Biochemist: The target is a DUF2508 domain-containing protein from Clostridiaceae.

Target sequence: MNKNRILNILFENVKYTNEQREILDELERAKLEWKIASEYFEQVNEPELIDYAIYKEETAKAKFMHYLSKAKEKDIEIDYKYCLNRFSS

Starting binder: HWSRSELRRLLNYLISTARDAAASGETRRARKAIQLIRRIAEELAEVDPDDPLIDEALRAADDVEASL

This is the structural model for those sequences.
């Protein structure tokens, strides 16, 4: 793990309330779930699994959008280019 | 296996997906959606070969691919 990621984690803990940190944790988790679902869609080839892949990806995206909206409501400063690109780390 | 109505729903979703992915610069996703459009259009042609969505979907896939 590089030094910049560790510093960002420590900075986030100091800067944010417990509620804001929980929202950020769920947002990062949902972002990862959305990325994984998108990668599954990119691998599917069977017609029977296409509908499932679509459902799985849309569900993950909706969960991500939910927590993004919550972060906005709680005045968490968001790098939207980073967050909206589900493939960014 | 799949009904005409289910195949049409999948095609329309995939066309929208291909267009959105291309507009967003998600080239791998756009190419995958194009691949699936062609696959599902083939399935629709086996169920209802006269459905105008078949040619419409194939033209949409070609147009998106040309834009990449």
């Amino acid at each position: 793990m590089n030094k910049n990621r560790i510093l960002n984690i420590l900075f986030e803990n100091v800067k944010y309330t417990n509620e804001q940190r929980e929202i950020l944790d769920e947002l990062e988790r949902a972002k990862l779930e959305w990325k994984i679902a998108s990668e599954y869609f990119e691998q599917v080839n069977e017609p029977e699994l296409i509908d499932y892949a679509i459902y799985k990806e849309e569900t993950a995206k909706a969960k991500f959008m939910h927590y993004l909206s919550k972060a906005k409501e709680k005045d968490i400063e968001i790098d939207y280019k980073y967050c909206l690109n589900r493939f960014s780390s | 296996h799949w009904s005409r109505s289910e195949l049409r729903r999948l095609l329309n979703y995939l066309i929208s997906t291909a267009r959105d992915a291309a507009a967003s610069g998600e080239t791998r996703r756009a190419r995958k959606a194009i691949q699936l459009i062609r696959r599902i259009a083939e399935e629709l042609a086996e169920v209802d070969p006269d459905d105008p969505l078949i040619d419409e979907a194939l033209r949409a896939a070609d147009d998106v691919e040309a834009s990449l």

Structural biologist: All structures and binding outcomes here are predictions, with no measurements behind them.

Biochemist: What does H1Y+L10Y+T17I do to the starting binder?

Structural biologist: Predicted binding is reduced. Originally, His1 grazes the target's Glu48, while Leu10 and Thr17, in the first helix, rest against its Asp51 and Phe41. All the replacements are larger, so crowding is possible, but the variant has no reliable placement to check that against.

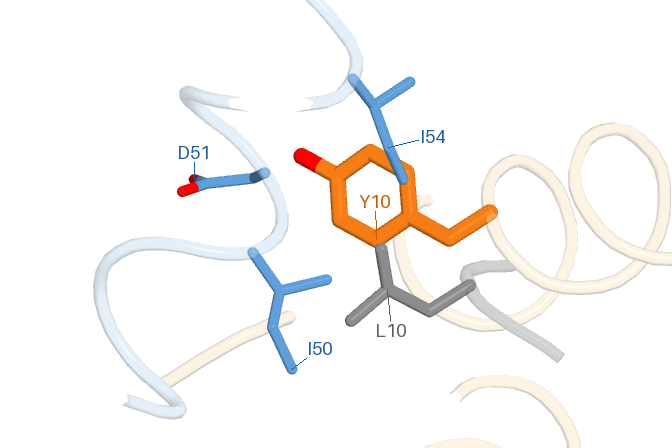
L10Y beside target Ile50, Asp51 and Ile54, with the old side chain gray, the new one orange and target residues blue. Throughout, dashed lines are the polar contacts of just the one model drawn; only those that persist from model to model count as bonds in the text.

Biochemist: How about R9K+R29Y?

Structural biologist: The predicted effect is strongly negative, and the binding position becomes uncertain. Arg9 forms a salt bridge with the target's Asp51. Arg29, in the second helix, lies against the target's Phe41 and pairs with its Glu57. Lysine keeps its charge and tyrosine does not, but their effects cannot be separated.

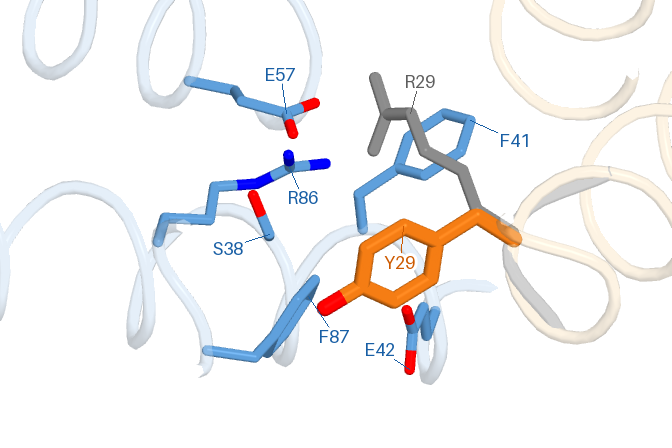
R29Y overlaid on the earlier pose, near target Phe41, Glu57 and Arg86.

Biochemist: And R29Y within E26D+R29Y+E43D?

Structural biologist: Again, predicted binding is greatly reduced, with no dependable pose. Aspartate shortens both the binder's loop residue Glu26, which pairs with target Arg86, and its Glu43, which just brushes target Pro47. Recurring in both variants makes R29Y a suspect, though it is not isolated.

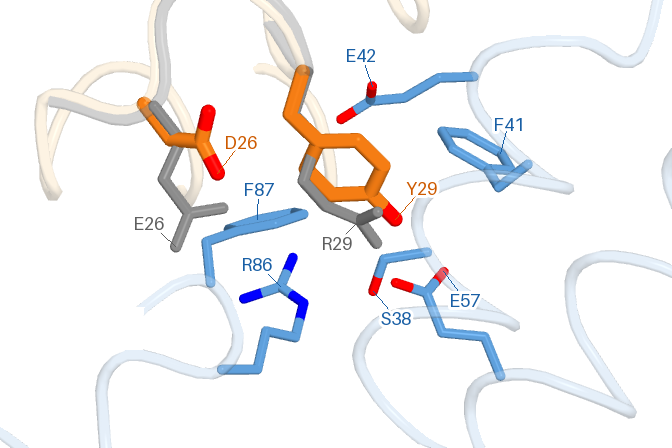
R29Y and E26D overlaid on the earlier pose, near target Phe41, Glu57 and Arg86.

Biochemist: What happens with W2Y+L36W?

Structural biologist: It is predicted to improve binding. Near the binder's N-terminus, Tyr2 keeps tryptophan's contacts with target Pro47, Glu48 and Asp51 and adds hydrogen bonds to their backbone. In the second helix, Leu36 touches target Phe41 and Ile50, whereas the broader Trp36 covers Val44 through Pro47 as well as Ile50. Either change could outweigh the few contacts lost nearby. This variant becomes the current lead.

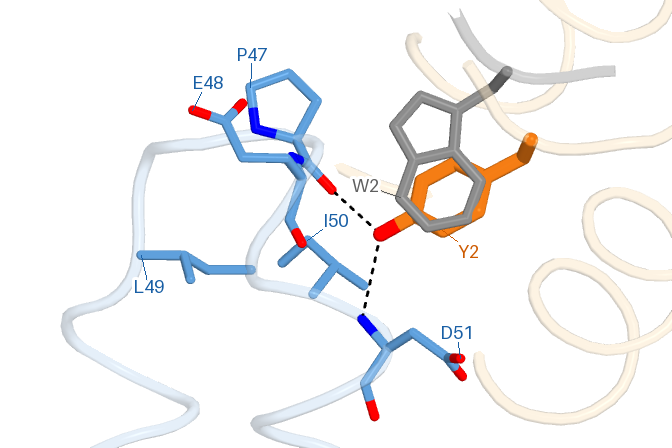
W2Y beside target Pro47, Glu48 and Asp51.

Biochemist: What does R9E+R29Q do to that lead?

Structural biologist: It is predicted to impair binding severely. Arg9 engages the target's Asp51 and Tyr55, but Glu9 holds neither, plausibly because Asp51 repels it. Gln29 stays on target Phe41 and trades the Glu57 salt bridge for hydrogen bonds to Glu42 and the Ser38 backbone. The charge reversal seems the likelier cause.

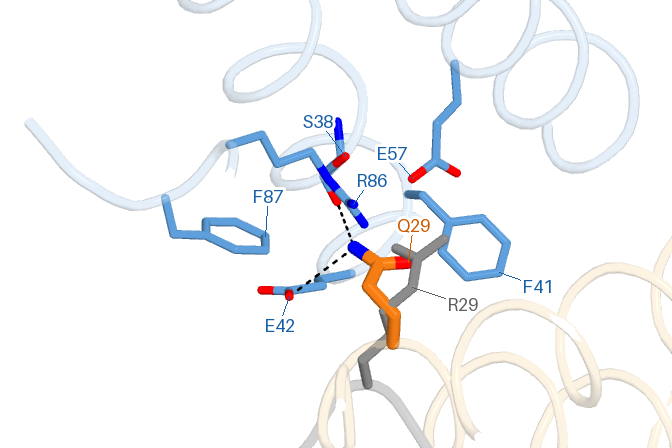
R29Q among target Ser38, Phe41, Glu42 and Glu57.

Biochemist: And R29F alone?

Structural biologist: Predicted binding is improved. Phe29 gives up arginine's salt bridge and nestles against the target's Ser38, Phe41 and Glu57. A nonpolar ring probably suits Phe41, and the positive charge near target Arg86 is gone. The binder also shifts, bringing its Leu14 onto target Ile50 and its Thr17 onto Ile54. R29F joins the current lead.

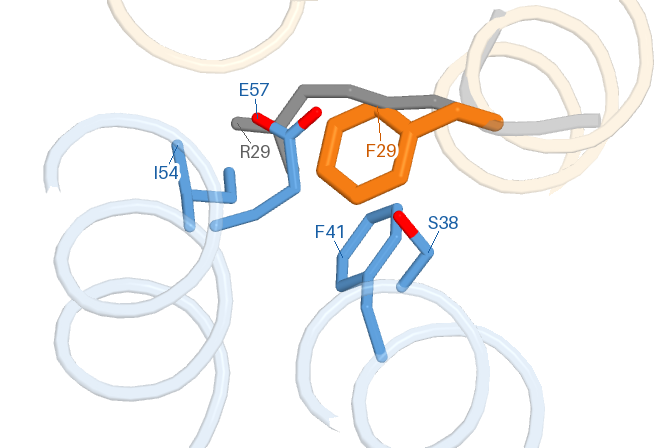
R29F near target Ser38, Phe41 and Glu57, with the old binder overlaid on the new pose.

Biochemist: Where does E26P+F29L+A33Q leave things?

Structural biologist: Predicted binding is essentially unchanged. In the lead, Glu26 now pairs with target Lys61; Pro26 instead leans on Phe87. Leu29 meets the target's Phe41, Glu42 and Phe87, and Gln33 touches Phe41 as alanine does. New nonpolar contacts may offset the lost salt bridge. The current lead stays.

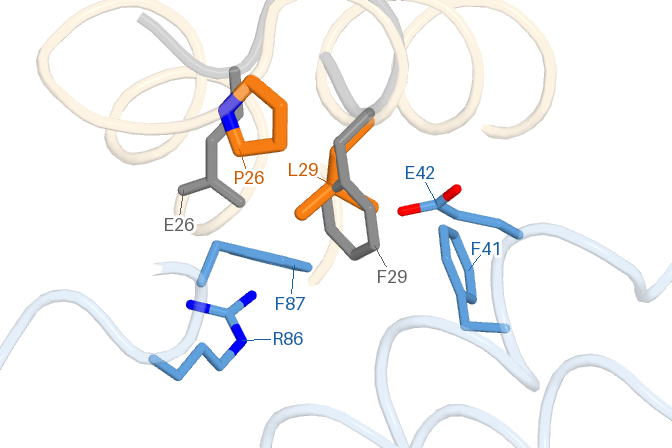
F29L and E26P near target Phe41, Glu42 and Phe87, with the old binder overlaid on the new pose.

Biochemist: What about F29Y, which just adds a hydroxyl?

Structural biologist: The predicted effect is negative. Tyr29 keeps the target's Ser38 and Phe41 but leaves Glu57 for Glu42, Arg86 and Phe87. As the binder moves, its Leu14 and Thr17 lose target Ile50 and Ile54. The hydroxyl may be hard to accommodate without disturbing the first helix.

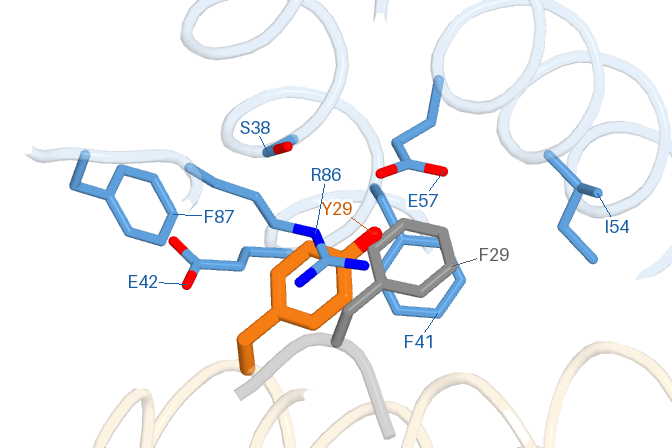
F29Y among target Ser38, Phe41, Glu42, Arg86 and Phe87.

Biochemist: How does T17F fare?

Structural biologist: Predicted binding is sharply reduced. Thr17 sits against target Ile54, whereas Phe17 reaches Phe41 and Glu57, which the binder's Phe29 already contacts in the lead. The pose moves, and binder Leu10 and Leu14 come off target Ile50. There is probably too little room for another ring.

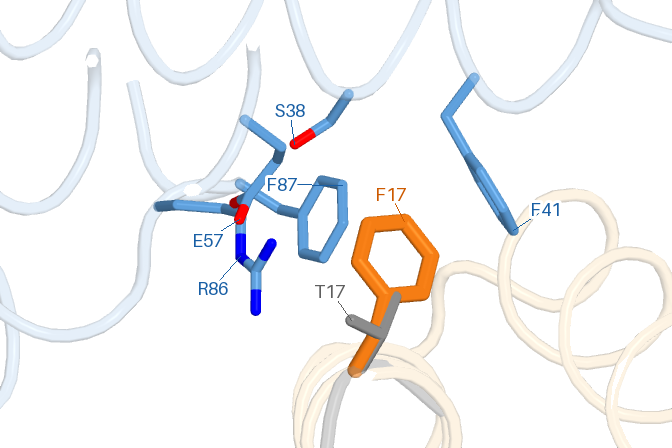
T17F near target Phe41 and Glu57, with the old binder overlaid on the new pose.

Biochemist: What comes of L10M+Y13F+D20E, all in the first helix?

Structural biologist: The predicted effect is positive. The binder resettles, with flexible Met10 against target Asp51 and Ile54 where leucine meets Ile50. Phe13 keeps tyrosine's contact with Ile54 and exchanges Asp51 for Glu57 and Glu58. Asp20 has no lasting partner, but the longer Glu20 reaches target Lys61 in a salt bridge. Credit cannot be divided, and all three substitutions enter the current lead.

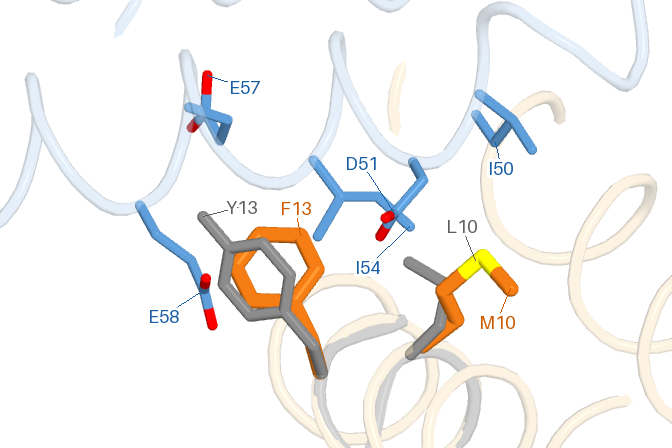
Y13F and L10M near target Asp51, Ile54, Glu57 and Glu58, with the old binder overlaid on the new pose.

Biochemist: What is the outcome for L14A+R28L?

Structural biologist: Predicted binding is heavily reduced, and the variant cannot be placed with confidence. In the lead, Leu14 spans the target's Phe41 and Ile54, and Arg28 lies against its Glu42. Alanine might leave a hydrophobic gap, while Leu28 removes a positive charge beside an acid. Either could matter.

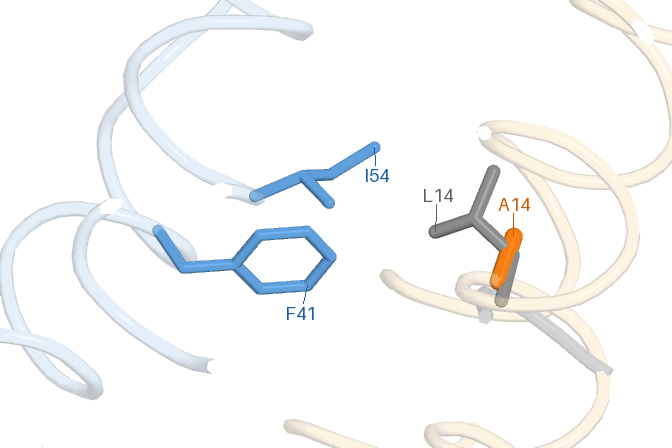
L14A overlaid on the earlier pose, beside target Phe41 and Ile54.

Biochemist: And F13Y+F29Y+W36L?

Structural biologist: This is predicted to impair binding greatly, leaving the pose unresolved. It adds hydroxyls to the rings facing target Ile54 and Phe41, and shrinks the side chain covering target Val44, Asn45, Pro47 and Ile50. Tyr13 and Leu36 both occur in the starting complex, so neither rules out a modelled interface in itself.

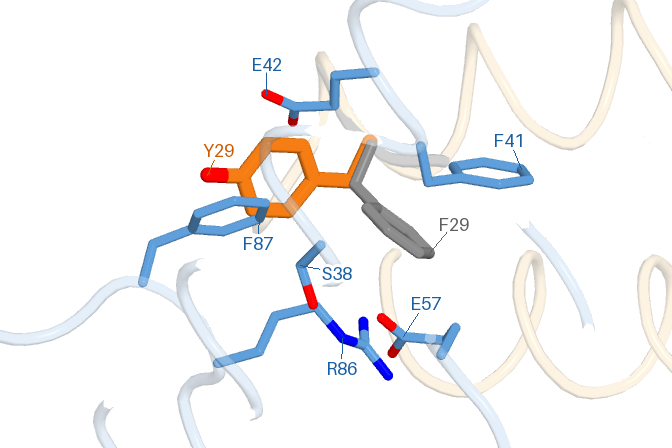
F29Y overlaid on the earlier pose, near target Phe41, Glu42 and Phe87.

Biochemist: What does R9H do?

Structural biologist: Predicted binding is reduced. Arg9 makes a salt bridge to target Asp51, and both touches and hydrogen-bonds to Tyr55. His9 keeps only a hydrogen bond to Asp51, and the binder shifts. Shorter and mostly neutral, histidine seems to lack the reach and charge this site favors.

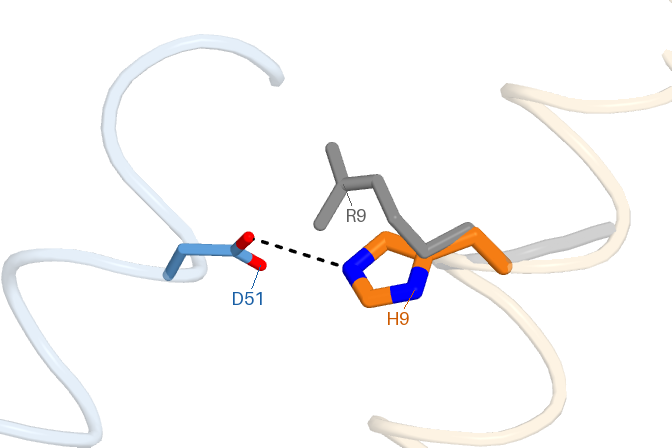
R9H beside target Asp51, with the old binder overlaid on the new pose.

Biochemist: How about K32M, in the second helix?

Structural biologist: The predicted effect is markedly negative. Lys32 lies along the target's Phe41 and Glu42 and hydrogen-bonds to Asn45 and the backbone of Glu42 and Val44. Met32 merely skims Glu42, and binder Arg9 also loses target Tyr55. Methionine has similar length but no amino group, which suggests those hydrogen bonds are an anchor.

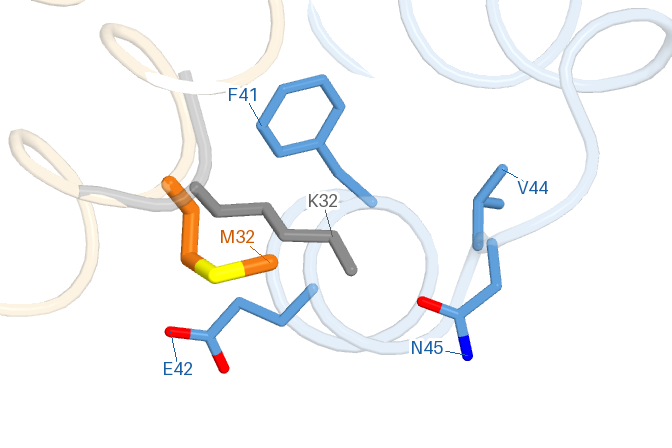
K32M beside target Phe41, Glu42, Val44 and Asn45.

Biochemist: And within A21L+E26K+K32M?

Structural biologist: Predicted binding is again much reduced, now without a trustworthy pose. In the lead, Ala21 grazes target Arg86 and Glu26 forms a salt bridge with it, so the variant adds bulk and a like charge there. K32M alone causes a large predicted loss, so the others' share is unknown.

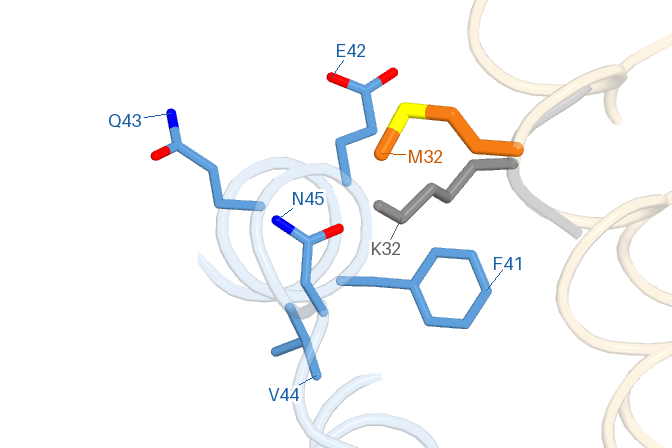
K32M overlaid on the earlier pose, near target Glu42, Val44 and Asn45.

Biochemist: What about F13L+S24A?

Structural biologist: These substitutions are predicted to impair binding substantially. Leu13 retains target Ile54 and picks up Asp51, but loses the ring's contacts with Glu57 and Glu58. Ala24 gives up only serine's faint touch on target Asn85. Losing the broad ring seems the likelier cause, though it is not isolated.

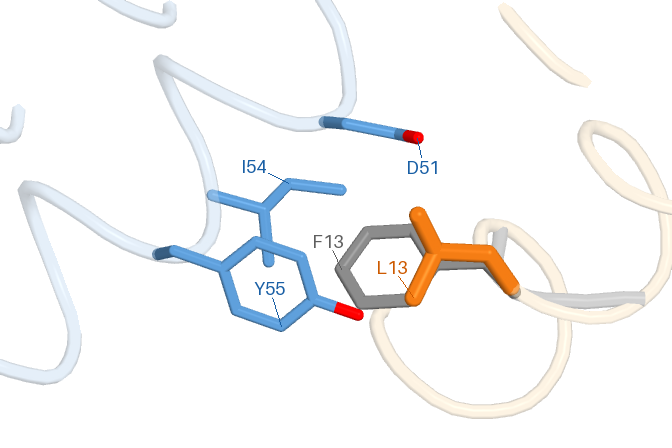
F13L near target Asp51, Ile54 and Tyr55, with the old binder overlaid on the new pose.

Biochemist: What does F29Y alone do in the current lead?

Structural biologist: Here the predicted effect is strongly negative. Phe29 is surrounded by the target's Ser38, Phe41, Glu42, Glu57, Arg86 and Phe87, and its backbone hydrogen-bonds to Glu42. Tyr29 retains only Phe41, and binder Arg9 loses target Tyr55. This snug site apparently accommodates a hydroxyl poorly.

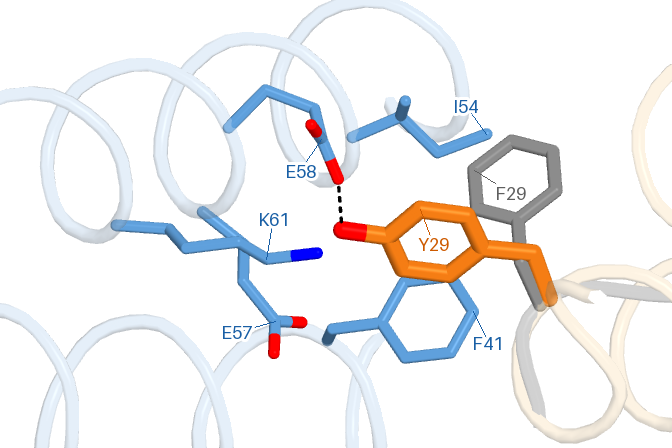
F29Y near target Phe41, Ile54 and Glu57, with the old binder overlaid on the new pose.

Biochemist: And M10L+E26K+F29I?

Structural biologist: Predicted binding is far reduced, and no clear pose emerges. Leu10 alters the side chain facing target Asp51 and Ile54, Lys26 could repel target Arg86, and branched Ile29 may fit poorly where the flat ring sits. Leucine at 29 is tolerated in an earlier combination, so lost aromaticity need not be the explanation.

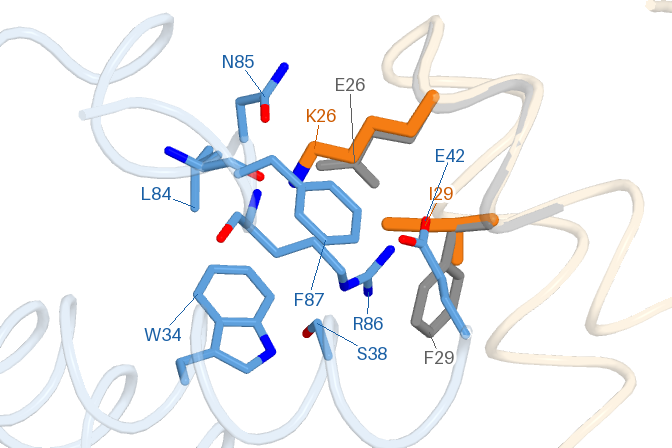
F29I and E26K overlaid on the earlier pose, near target Glu42, Arg86 and Phe87.

Biochemist: What happens with Y2T?

Structural biologist: The predicted effect is negative. Tyr2 rests against target Ile50 and Asp51 and hydrogen-bonds to the backbone of Pro47 and Glu48. Thr2 keeps no stable contact. It has a hydroxyl too, but is presumably too short to use it here.

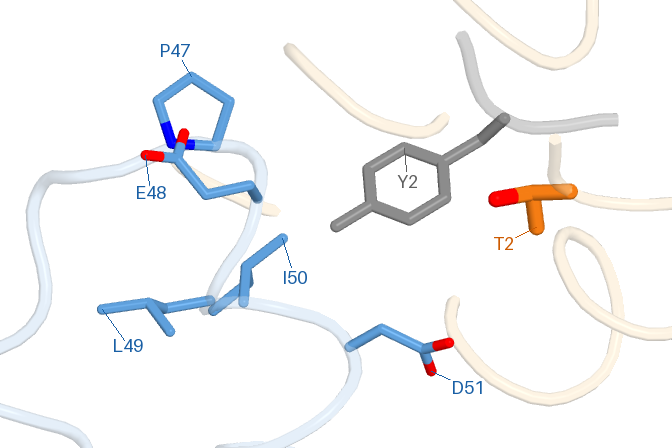
Y2T beside target Pro47, Glu48, Ile50 and Asp51.

Biochemist: Which design comes out best overall?

Structural biologist: The one carrying W2Y+L10M+Y13F+D20E+R29F+L36W. Its predicted binding is greatly improved over the start, and its interface is modelled with confidence.

Final binder: HYSRSELRRMLNFLISTAREAAASGETRFARKAIQWIRRIAEELAEVDPDDPLIDEALRAADDVEASL

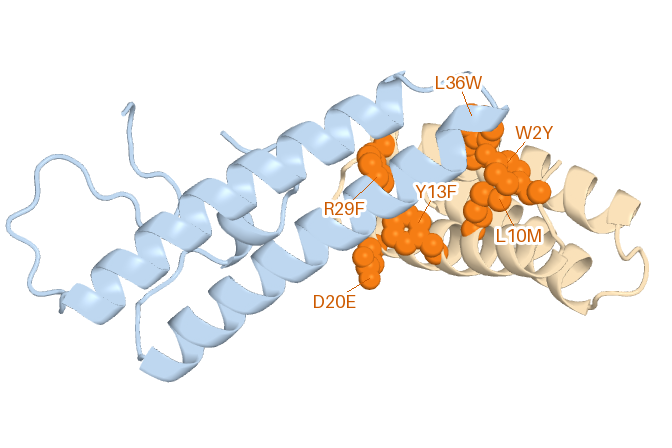
The final complex, with the target pale blue, the binder pale orange and side chains that differ from the start as orange spheres.

Biochemist: So what does this target want from a binder?

Structural biologist: The predictions favor nonpolar cover over the target's Phe41, Ile50 and Ile54. On the binder, Phe29, Leu14 and Ala33 meet Phe41; Met10, Phe13 and Leu14 meet Ile54; and Tyr2 and Trp36 meet Ile50, with the tyrosine also reaching the target's backbone.

Around that core they favor long polar side chains: binder Arg9 for target Asp51 and Tyr55, and binder Lys32 for Asn45 and the neighboring backbone. The binder's Glu20 and Glu26 complement target Lys61 and Arg86, though neither is tested alone. The clearest single-substitution evidence supports Tyr2, Arg9, Phe29 and Lys32.

The predictions argue against tyrosine at binder position 29, a bulky ring at 17, a short side chain at 2, and losing the charged group at 9 or 32. Less certainly, since these come only from combinations, they disfavor shrinking binder residues 13 or 14 and placing a positive charge at 26.